# Substitutions in an antibody Fv against a regulator of ribonuclease activity B domain

The binder covers a surface made mostly of β-strands, where hydrophobic and aromatic side chains lie among acidic ones, together with adjoining loops that carry further negative charge. This surface belongs to a regulator of ribonuclease activity B domain-containing protein from Betaproteobacteria.

Target sequence: MTRYIDFTFLFAEPDEAEAFADDCAELEYQVDISEYDGDDDRYGWIAIVTLKMEPHSAPMTAAEIAMRGFATRHGGRYAGWA

Starting Fv: VH: QVQLVQSGAEVKKPGSSVKVSCKASGGTFRSNETSWVRQAPGQGLEWMGWIGHKKGKTNYAQKFQGRVIITADESSNTAYMELNSLKSEDTAVYYCAKPAYMVNNEGVPIPLGLLDIWGQGTMVTVSS VL: DIVLTQTPLSLPVSLGDQASISCRSSQSFDLWPSSNRLHWYLQKPGQSPKLLIYKVSIPHSGVPDRFSGSGSGTDFTLKISRVEAEDLGVYFCSQGDPSTPYTFGAGTKLELK

Predicted starting complex, target first:
């Protein structure tokens, strides 16, 4: 059953999150960037990509791989989904 | 349970300023952000701005930019909202509120875009 | 900026009636990743707002099952299957994404005929 899935990425600096968003835009993914208010001081920024798909599906795995690559390129970290 | 207790009602003259306090107490104080929302009598809710307590970063709604100053005192768990150059249309109940979060599969808090815990409100009356 | 338009602004009812409150967004949430960030609050007289339903359809803790939320795109609905006296007050829809300010509808006053 398809639904909206929020994919979470953490960055130390806002320009890293913006560069990640630019890469995601090539796949027509929109990214919501905000200040990270968690306990890990290494990260100041959270980026959320919301996609509609079947959880644990091949499309989800493909999206995760692509976005993790984008995040790693810019010093970010894939931090889970919901 | 976290509770937000606000300072008492105030009566002000046009052109003056008001500073409302919002003290958090009880429970686990996990959110380091405070938002301010006002409600004119018989009217809807209007978000004014927020402050992140940890870094002190503020974000103000465009309508209030230049008139509102939101601050926080981390040592006392208190946030403040100051509104300057008061006008009669600023007569309202002023609320502080804290955002809700949910936790994803790796334990990371994700903001929900809603305000869960609200203070009791502070009536500010501006009249000549 | 997103505008939330609620209808009706006033909803007179008798106790036991069904009630339906509409919230329309100026932008389609189906095309926007934040579509599941549409929420409902109830403000009883003399009280601060209380969260009622979040993410379109999920009831907050302690909310009776007579409350239900639905919708997608630009059109969202709150329904009360049987109005009780404790349900009287003003209902607000709201939305917010993780990085932007909160937006509220103008409210719908549920009141006795």

Every structure and binding outcome described here is a computational estimate, and none has been measured. Binder residues carry the prefix VH or VL, and residues without a prefix belong to the target. Numbering runs sequentially along each chain and follows no antibody scheme.

In the starting model, CDR-H3 lies against A79, G80 and W81, CDR-H2 reaches E35 and D41, and the light chain touches D32 and T50. Each mutant is made from and compared with the template, the best design up to that point.

1. VL P33→N replaces a CDR-L1 proline that rests against T50. Predicted affinity is essentially unchanged, and the starting design remains the template. The asparagine only grazes Q30 and T50. Elsewhere, VH W50 meets E35, VH K55 hydrogen-bonds to the Y43 backbone, and VL D97 no longer sits near the like-charged D32, all without net benefit.

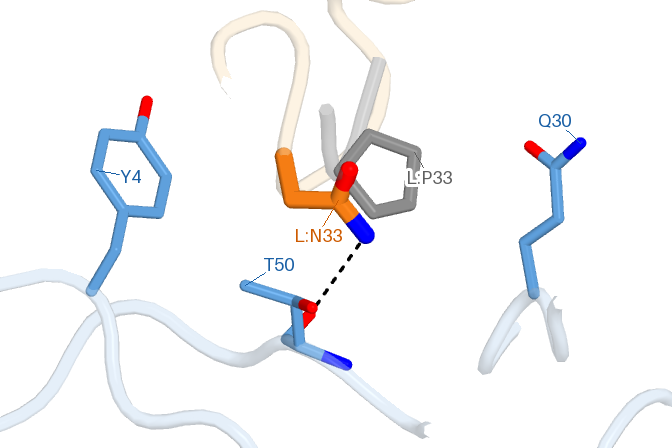
VL P33→N beside Y4, Q30 and T50, with the old side chain in gray, the new one in orange and target residues in blue. These views use one predicted model apiece and draw its polar contacts as dashes; a bond that most other predictions lack is treated as absent in the text.

2. VH I110→V shortens a CDR-H3 side chain in marginal contact with T8, I48 and A82. Predicted affinity rises, and this mutant becomes the template. The valine packs against I48, which suggests that the smaller β-branched residue seats better on the strands while keeping the contact hydrophobic.

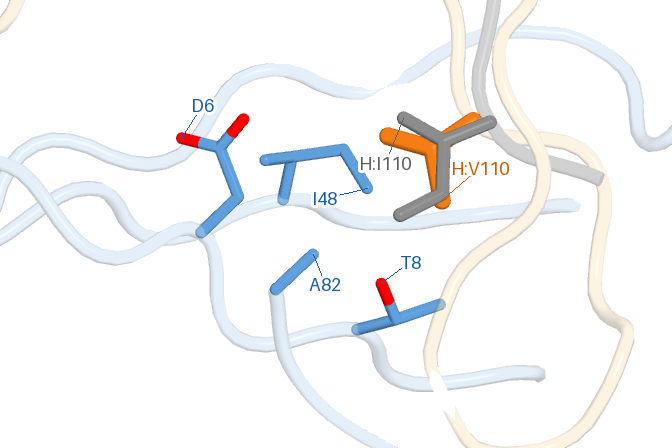
VH I110→V with D6, T8, I48 and A82.

3. In CDR-L3, VL S99→R replaces a serine that hydrogen-bonds to D32. The substitution is predicted to be harmless but no help, and it is not kept. The arginine merely brushes Q30 and D32, forming no salt bridge despite its complementary charge.

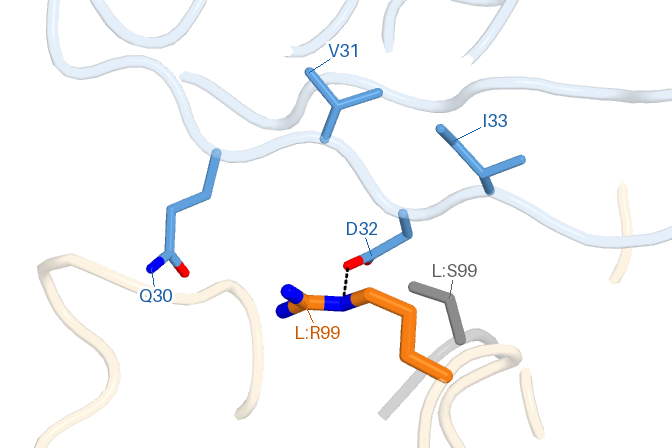
VL S99→R near Q30, V31, D32 and I33.

4. VH N105→I alters a CDR-H3 residue that lies against W81 and hydrogen-bonds to its backbone, in part through its own main chain. The mutant is a far poorer predicted binder and is discarded. No reliable binding pose emerges. Isoleucine has no polar side-chain group, and its branching may also disturb the backbone pairing with this strand.

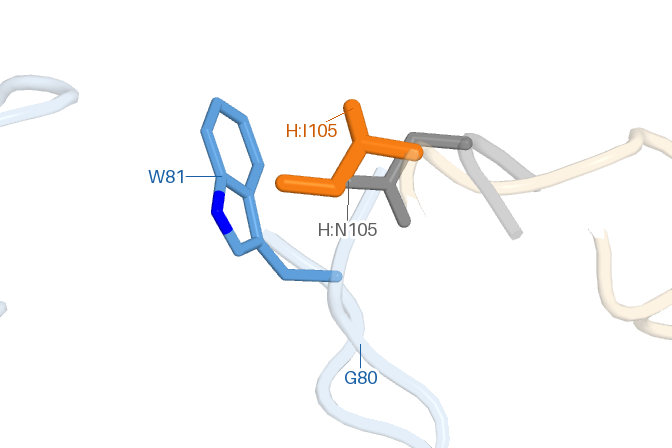
VH N105→I next to G80 and W81.

5. VL P33→N recurs, now on a template in which the proline has no stable target contact. The computed effect is neutral, so the proline stays. The binder shifts on the target, bringing the asparagine against Q30 and VL S34 against Y4. CDR-L1 appears to have alternative placements of similar worth.

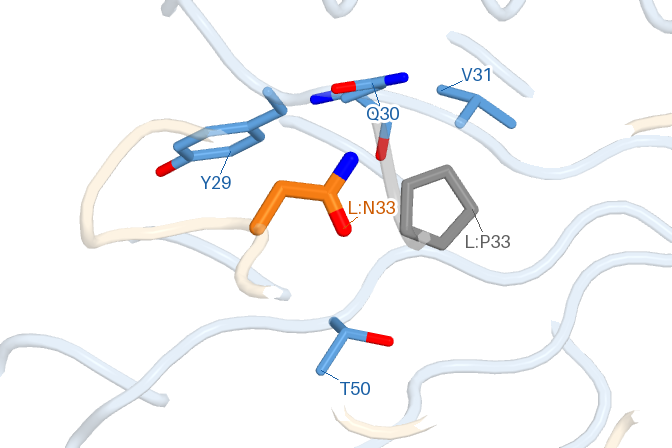
VL P33→N with Y29, Q30, V31 and T50, the old binder superposed on the new pose.

6. VH E106→D removes one methylene from a CDR-H3 glutamate that lies over A79 and G80. This is predicted to destabilize the complex severely, and the template is retained. The mutant cannot be placed on the target with confidence. Because the charge is conserved, the likely cause is lost reach and packing, or a changed loop conformation.

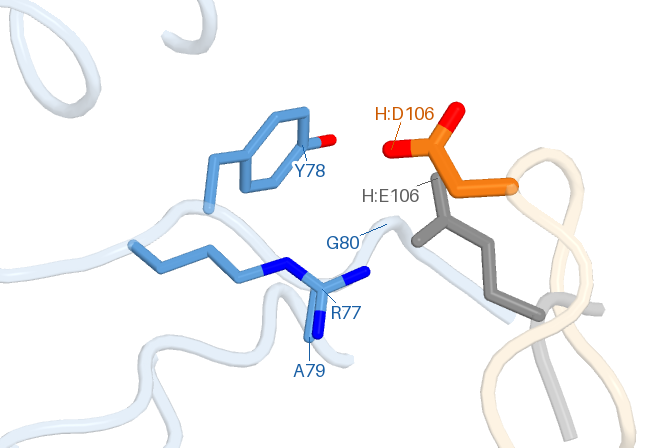
VH E106→D alongside R77, Y78, A79 and G80.

7. VH K57→T exchanges a CDR-H2 lysine that only skims E35. Predicted affinity holds steady, and the substitution is not carried forward. The threonine hydrogen-bonds to E35, but that bond may do no more than make up for the positive charge lost near an acidic surface.

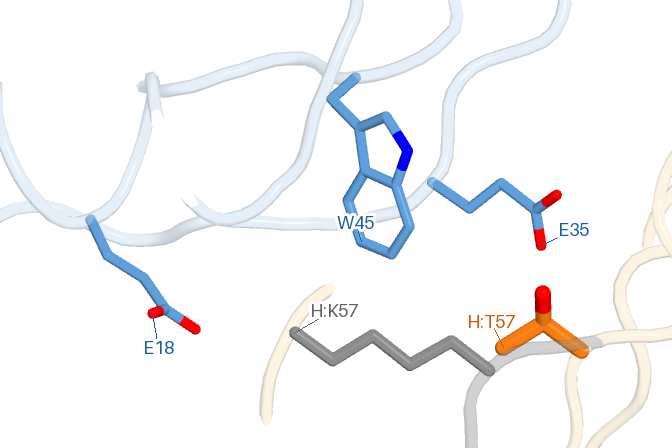
VH K57→T with E18, E35 and W45.

8. VH K55→A, VH N104→L and VH E106→M are made together. The CDR-H2 lysine grazes G44, while in CDR-H3 the asparagine hydrogen-bonds to the A79 backbone and touches G80, and the glutamate covers A79 and G80. The combination is computed to be highly unfavorable and is dropped. It yields no dependable pose. Leucine's inability to form a side-chain hydrogen bond is a plausible cause, although none of the three is tested alone.

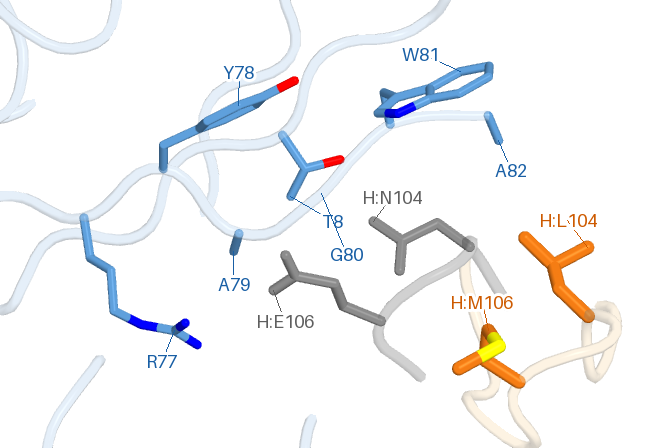
VH N104→L and VH E106→M overlaid on the target segment from R77 to A82.

9. This mutant combines VH V108→L in CDR-H3 with VL P33→Q and VL R37→V in CDR-L1. The original valine lightly touches Y36 and A79, the proline has no steady partner, and the arginine forms salt bridges with D6 and D32. Predicted affinity falls sharply, and the template stands. The modelled pose is too uncertain to give contacts. Losing the salt bridges could be responsible, as could extra bulk at VH position 108.

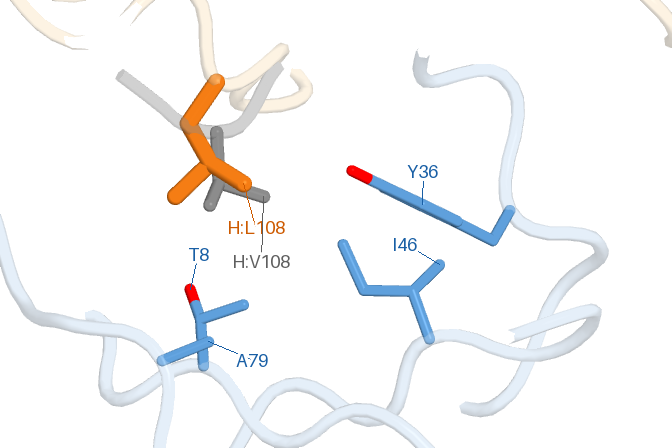
VH V108→L overlaid among T8, Y36, I46 and A79.

10. VL W32→T removes a large CDR-L1 ring that makes only slight contact with Q30. The mutant is neither a better nor a poorer predicted binder and is set aside. Threonine packs against Q30, and the indole appears to add little that a small residue cannot supply.

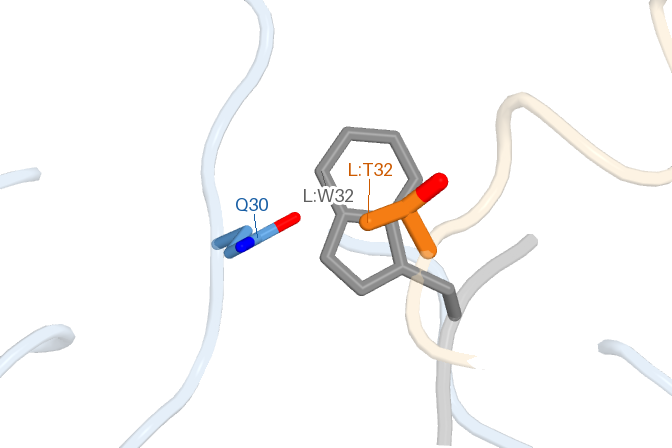
VL W32→T beside Q30.

11. VH Y101→R and VH P111→S in CDR-H3 accompany VL N36→M in CDR-L1. The proline rests on I46, whereas the tyrosine and asparagine just reach D37 and Y4, respectively. The set is predicted to be very harmful and is rejected. In a shifted pose, the arginine finds no stable partner, the serine grazes I48 and the methionine lies against Y4. New bonds from VH K55 to the Y36 backbone and from VH K57 to E35 do not compensate. Loss of the proline's packing and rigidity may contribute, but its share cannot be separated.

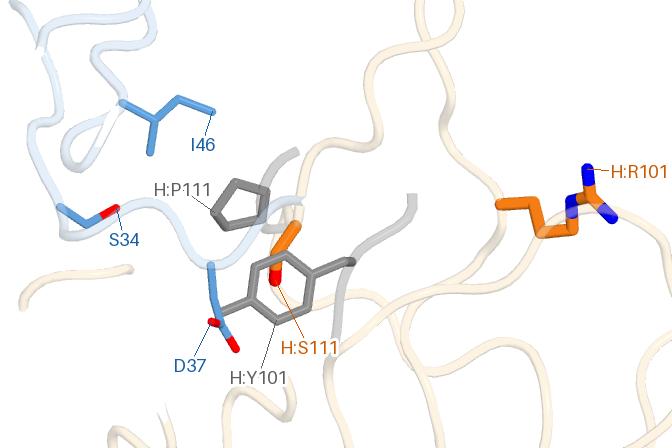
VH P111→S and VH Y101→R with S34, D37 and I46.

12. VH V108→R puts a long, charged side chain in place of the CDR-H3 valine that brushes Y36 and A79. Predicted affinity falls steeply, so the valine is kept. No trustworthy pose is found. Taken with the leucine in mutant 9, this suggests that the position has little room for a larger residue, or that the loop depends on valine's shape.

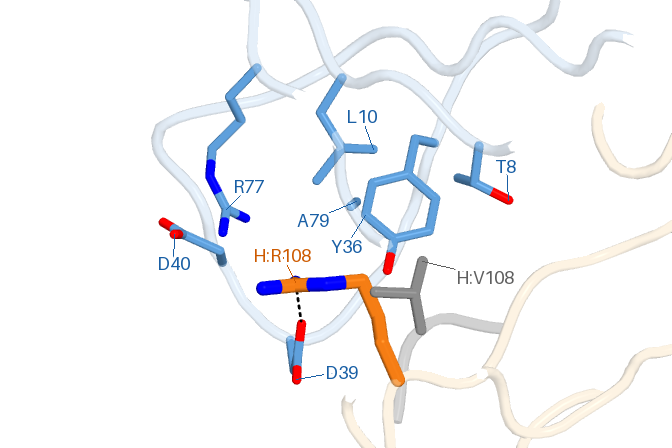
VH V108→R among T8, L10, Y36, D39, D40, R77 and A79.

13. VL F29→V and VL P33→H in CDR-L1 are joined by VL D97→R in CDR-L3. Neither of the first two residues holds a target contact, and the aspartate sits near the like-charged D32. The combination is computed to be neutral and is not adopted. As the pose shifts, the histidine touches A21, hydrogen-bonds to D22 and pairs backbone to backbone with V31, while VH N104 meets A82. The valine and arginine have no steady partners. These contacts do not explain the lack of gain.

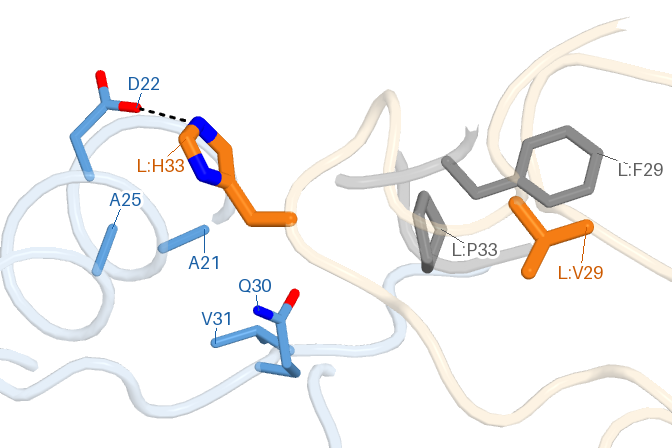
VL P33→H and VL F29→V with A21, D22, A25, Q30 and V31, the old binder superposed on the new pose.

14. VL S99→K replaces the CDR-L3 serine that hydrogen-bonds to D32. Predicted affinity stays about level, leaving the template as it is. The lysine only skims I33, while VH E33 gains a hydrogen bond to the D37 backbone and VH K57 a salt bridge with E35. As with arginine, the added charge does not pair with D32, and the serine's bond seems dispensable.

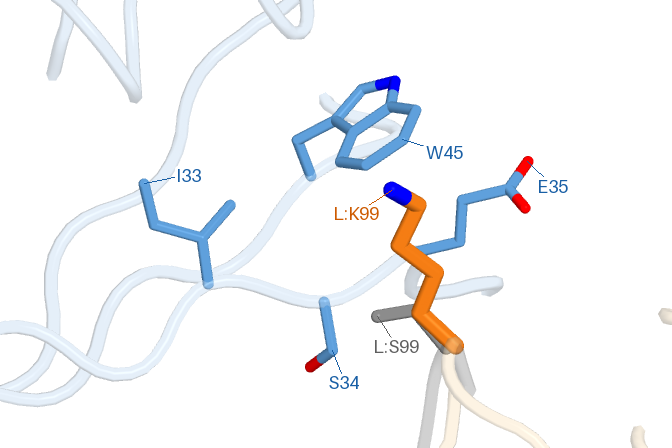
VL S99→K near I33, S34, E35 and W45, the old binder superposed on the new pose.

15. VH E106→F in CDR-H3 is combined with VL W32→G and VL S35→A in CDR-L1. The glutamate packs against A79 and G80, and the tryptophan and serine graze Q30 and Y4, respectively. The mutant is a better predicted binder, and all three substitutions enter the template. Phenylalanine covers Y78 as well as A79 and G80. The glycine lightly touches Q30 and T50, the alanine has no stable contact, and VL P33 now meets I48. Broader aromatic packing is a plausible contributor, but the smaller CDR-L1 residues may matter too.

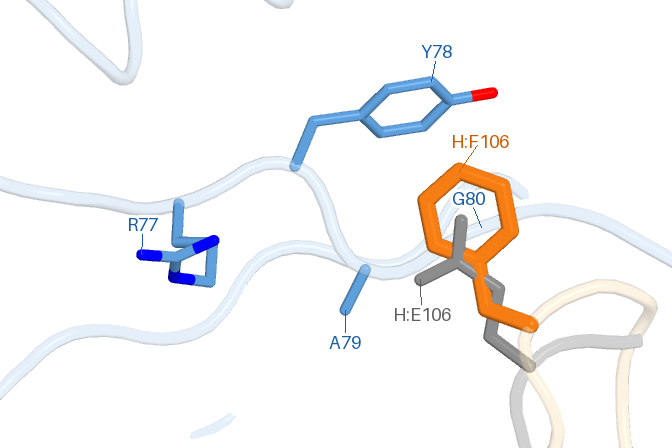
VH E106→F alongside R77, Y78, A79 and G80.

16. VH K55→H in CDR-H2 comes with VL S34→L and VL N36→I in CDR-L1. The lysine brushes D37, D41 and G44, the serine lacks a steady contact, and the asparagine lies against Y4. Together they are predicted to destabilize the complex, and none is kept. The histidine meets E35, the isoleucine touches Y4 and T50, and the leucine remains unengaged. VH P111 gains contact with I48, but VL P33 loses it, VH F106 leaves Y78, and the VH P109 backbone no longer bonds to Y36. These indirect losses may outweigh the new packing.

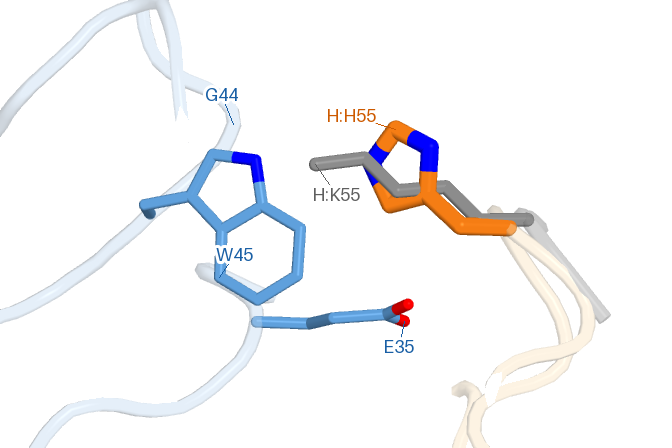
VH K55→H with E35, G44 and W45, the old binder superposed on the new pose.

17. VL D97→S replaces a CDR-L3 aspartate that has no stable contact in this template, though it lies near D32 in earlier ones. The substitution is predicted to be helpful and is carried forward. Serine hydrogen-bonds to D32, and a small neutral donor probably suits that carboxylate better than another acid does. Elsewhere, VH P111 meets I48, the VL D30 backbone bonds to Y4, VL P33 moves from I48 to Q30, and VH K54 loses its bond to the G38 backbone.

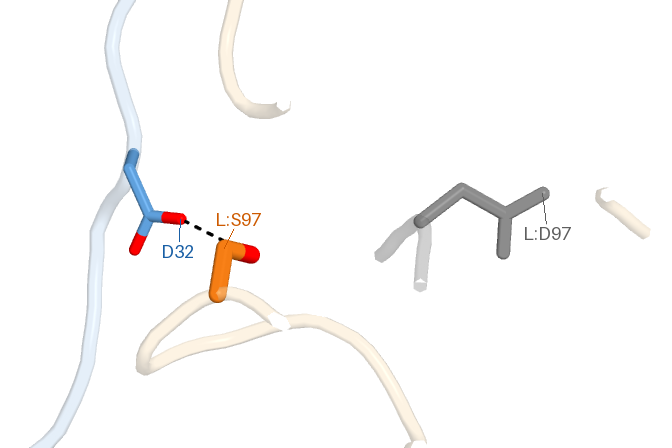
VL D97→S beside D32, the old binder superposed on the new pose.

18. VL G32→T adds a side chain to the CDR-L1 glycine that lightly touches Q30 and T50. The change is computed to be unfavorable, and glycine is retained. Threonine packs against Q30, the VL L31 backbone bonds to the same residue, and VH K57 pairs with E35. However, VL D30 loses its bond to Y4 and VL A35 its contact with T50. Since threonine and tryptophan are comparable in mutant 10, glycine may permit a loop placement that neither allows.

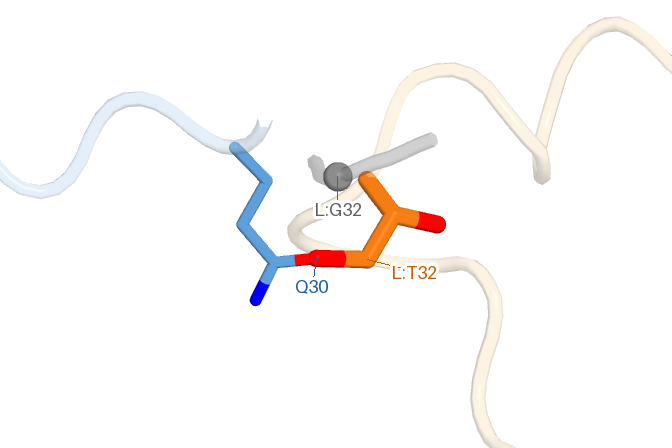
VL G32→T next to Q30.

The best design overall is mutant 17, which carries VH E106→F, VH I110→V, VL W32→G, VL S35→A and VL D97→S. Its predicted affinity is far above that of the starting Fv, and its interface is modelled with confidence.

Final Fv: VH: QVQLVQSGAEVKKPGSSVKVSCKASGGTFRSNETSWVRQAPGQGLEWMGWIGHKKGKTNYAQKFQGRVIITADESSNTAYMELNSLKSEDTAVYYCAKPAYMVNNFGVPVPLGLLDIWGQGTMVTVSS VL: DIVLTQTPLSLPVSLGDQASISCRSSQSFDLGPSANRLHWYLQKPGQSPKLLIYKVSIPHSGVPDRFSGSGSGTDFTLKISRVEAEDLGVYFCSQGSPSTPYTFGAGTKLELK

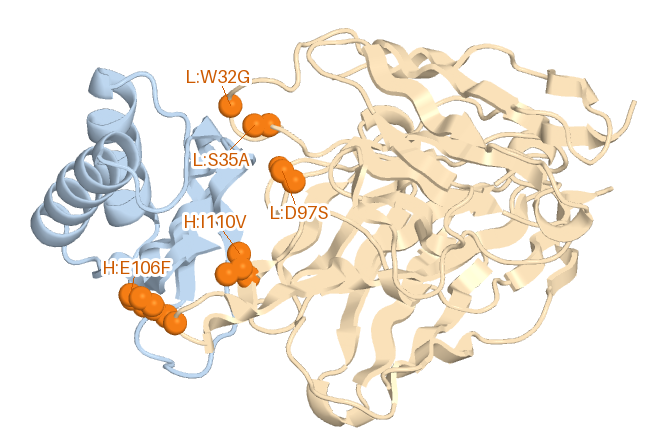
The whole final complex, with the target in pale blue, the binder in pale orange and side chains that differ from the start as orange spheres.

The predictions favor a binder anchored by CDR-H3 along the strand from Y78 to W81. Asparagine suits VH position 105, and probably VH position 104, where it bonds to the target backbone. VH position 106 appears to need enough reach to cover A79 and G80. Phenylalanine there also reaches Y78, although it is tested only alongside other substitutions, as is methionine in an unfavorable mutant. Compact hydrophobic residues complete the loop's interface, with VH V108 on A79, VH V110 on T8 and I48, and VH P111 on I48.

Around this core, the favored model meets the target's acids with well-placed charges and neutral donors. VH K54 pairs with D37 and D41, VL R37 and VL K55 pair with D6, and VL S97 and VL S99 hydrogen-bond to D32. Glycine is preferred to threonine at VL position 32, in the loop that covers Y4, Q30 and T50.

The predictions argue against isoleucine at VH position 105, aspartate at VH position 106 and larger residues at VH position 108. Less directly, they caution against replacing VH N104, VH P111 or VL R37. Although the surface is acidic, no mutant that introduces arginine or lysine raises predicted affinity, and extra peripheral contacts often bring no computed gain.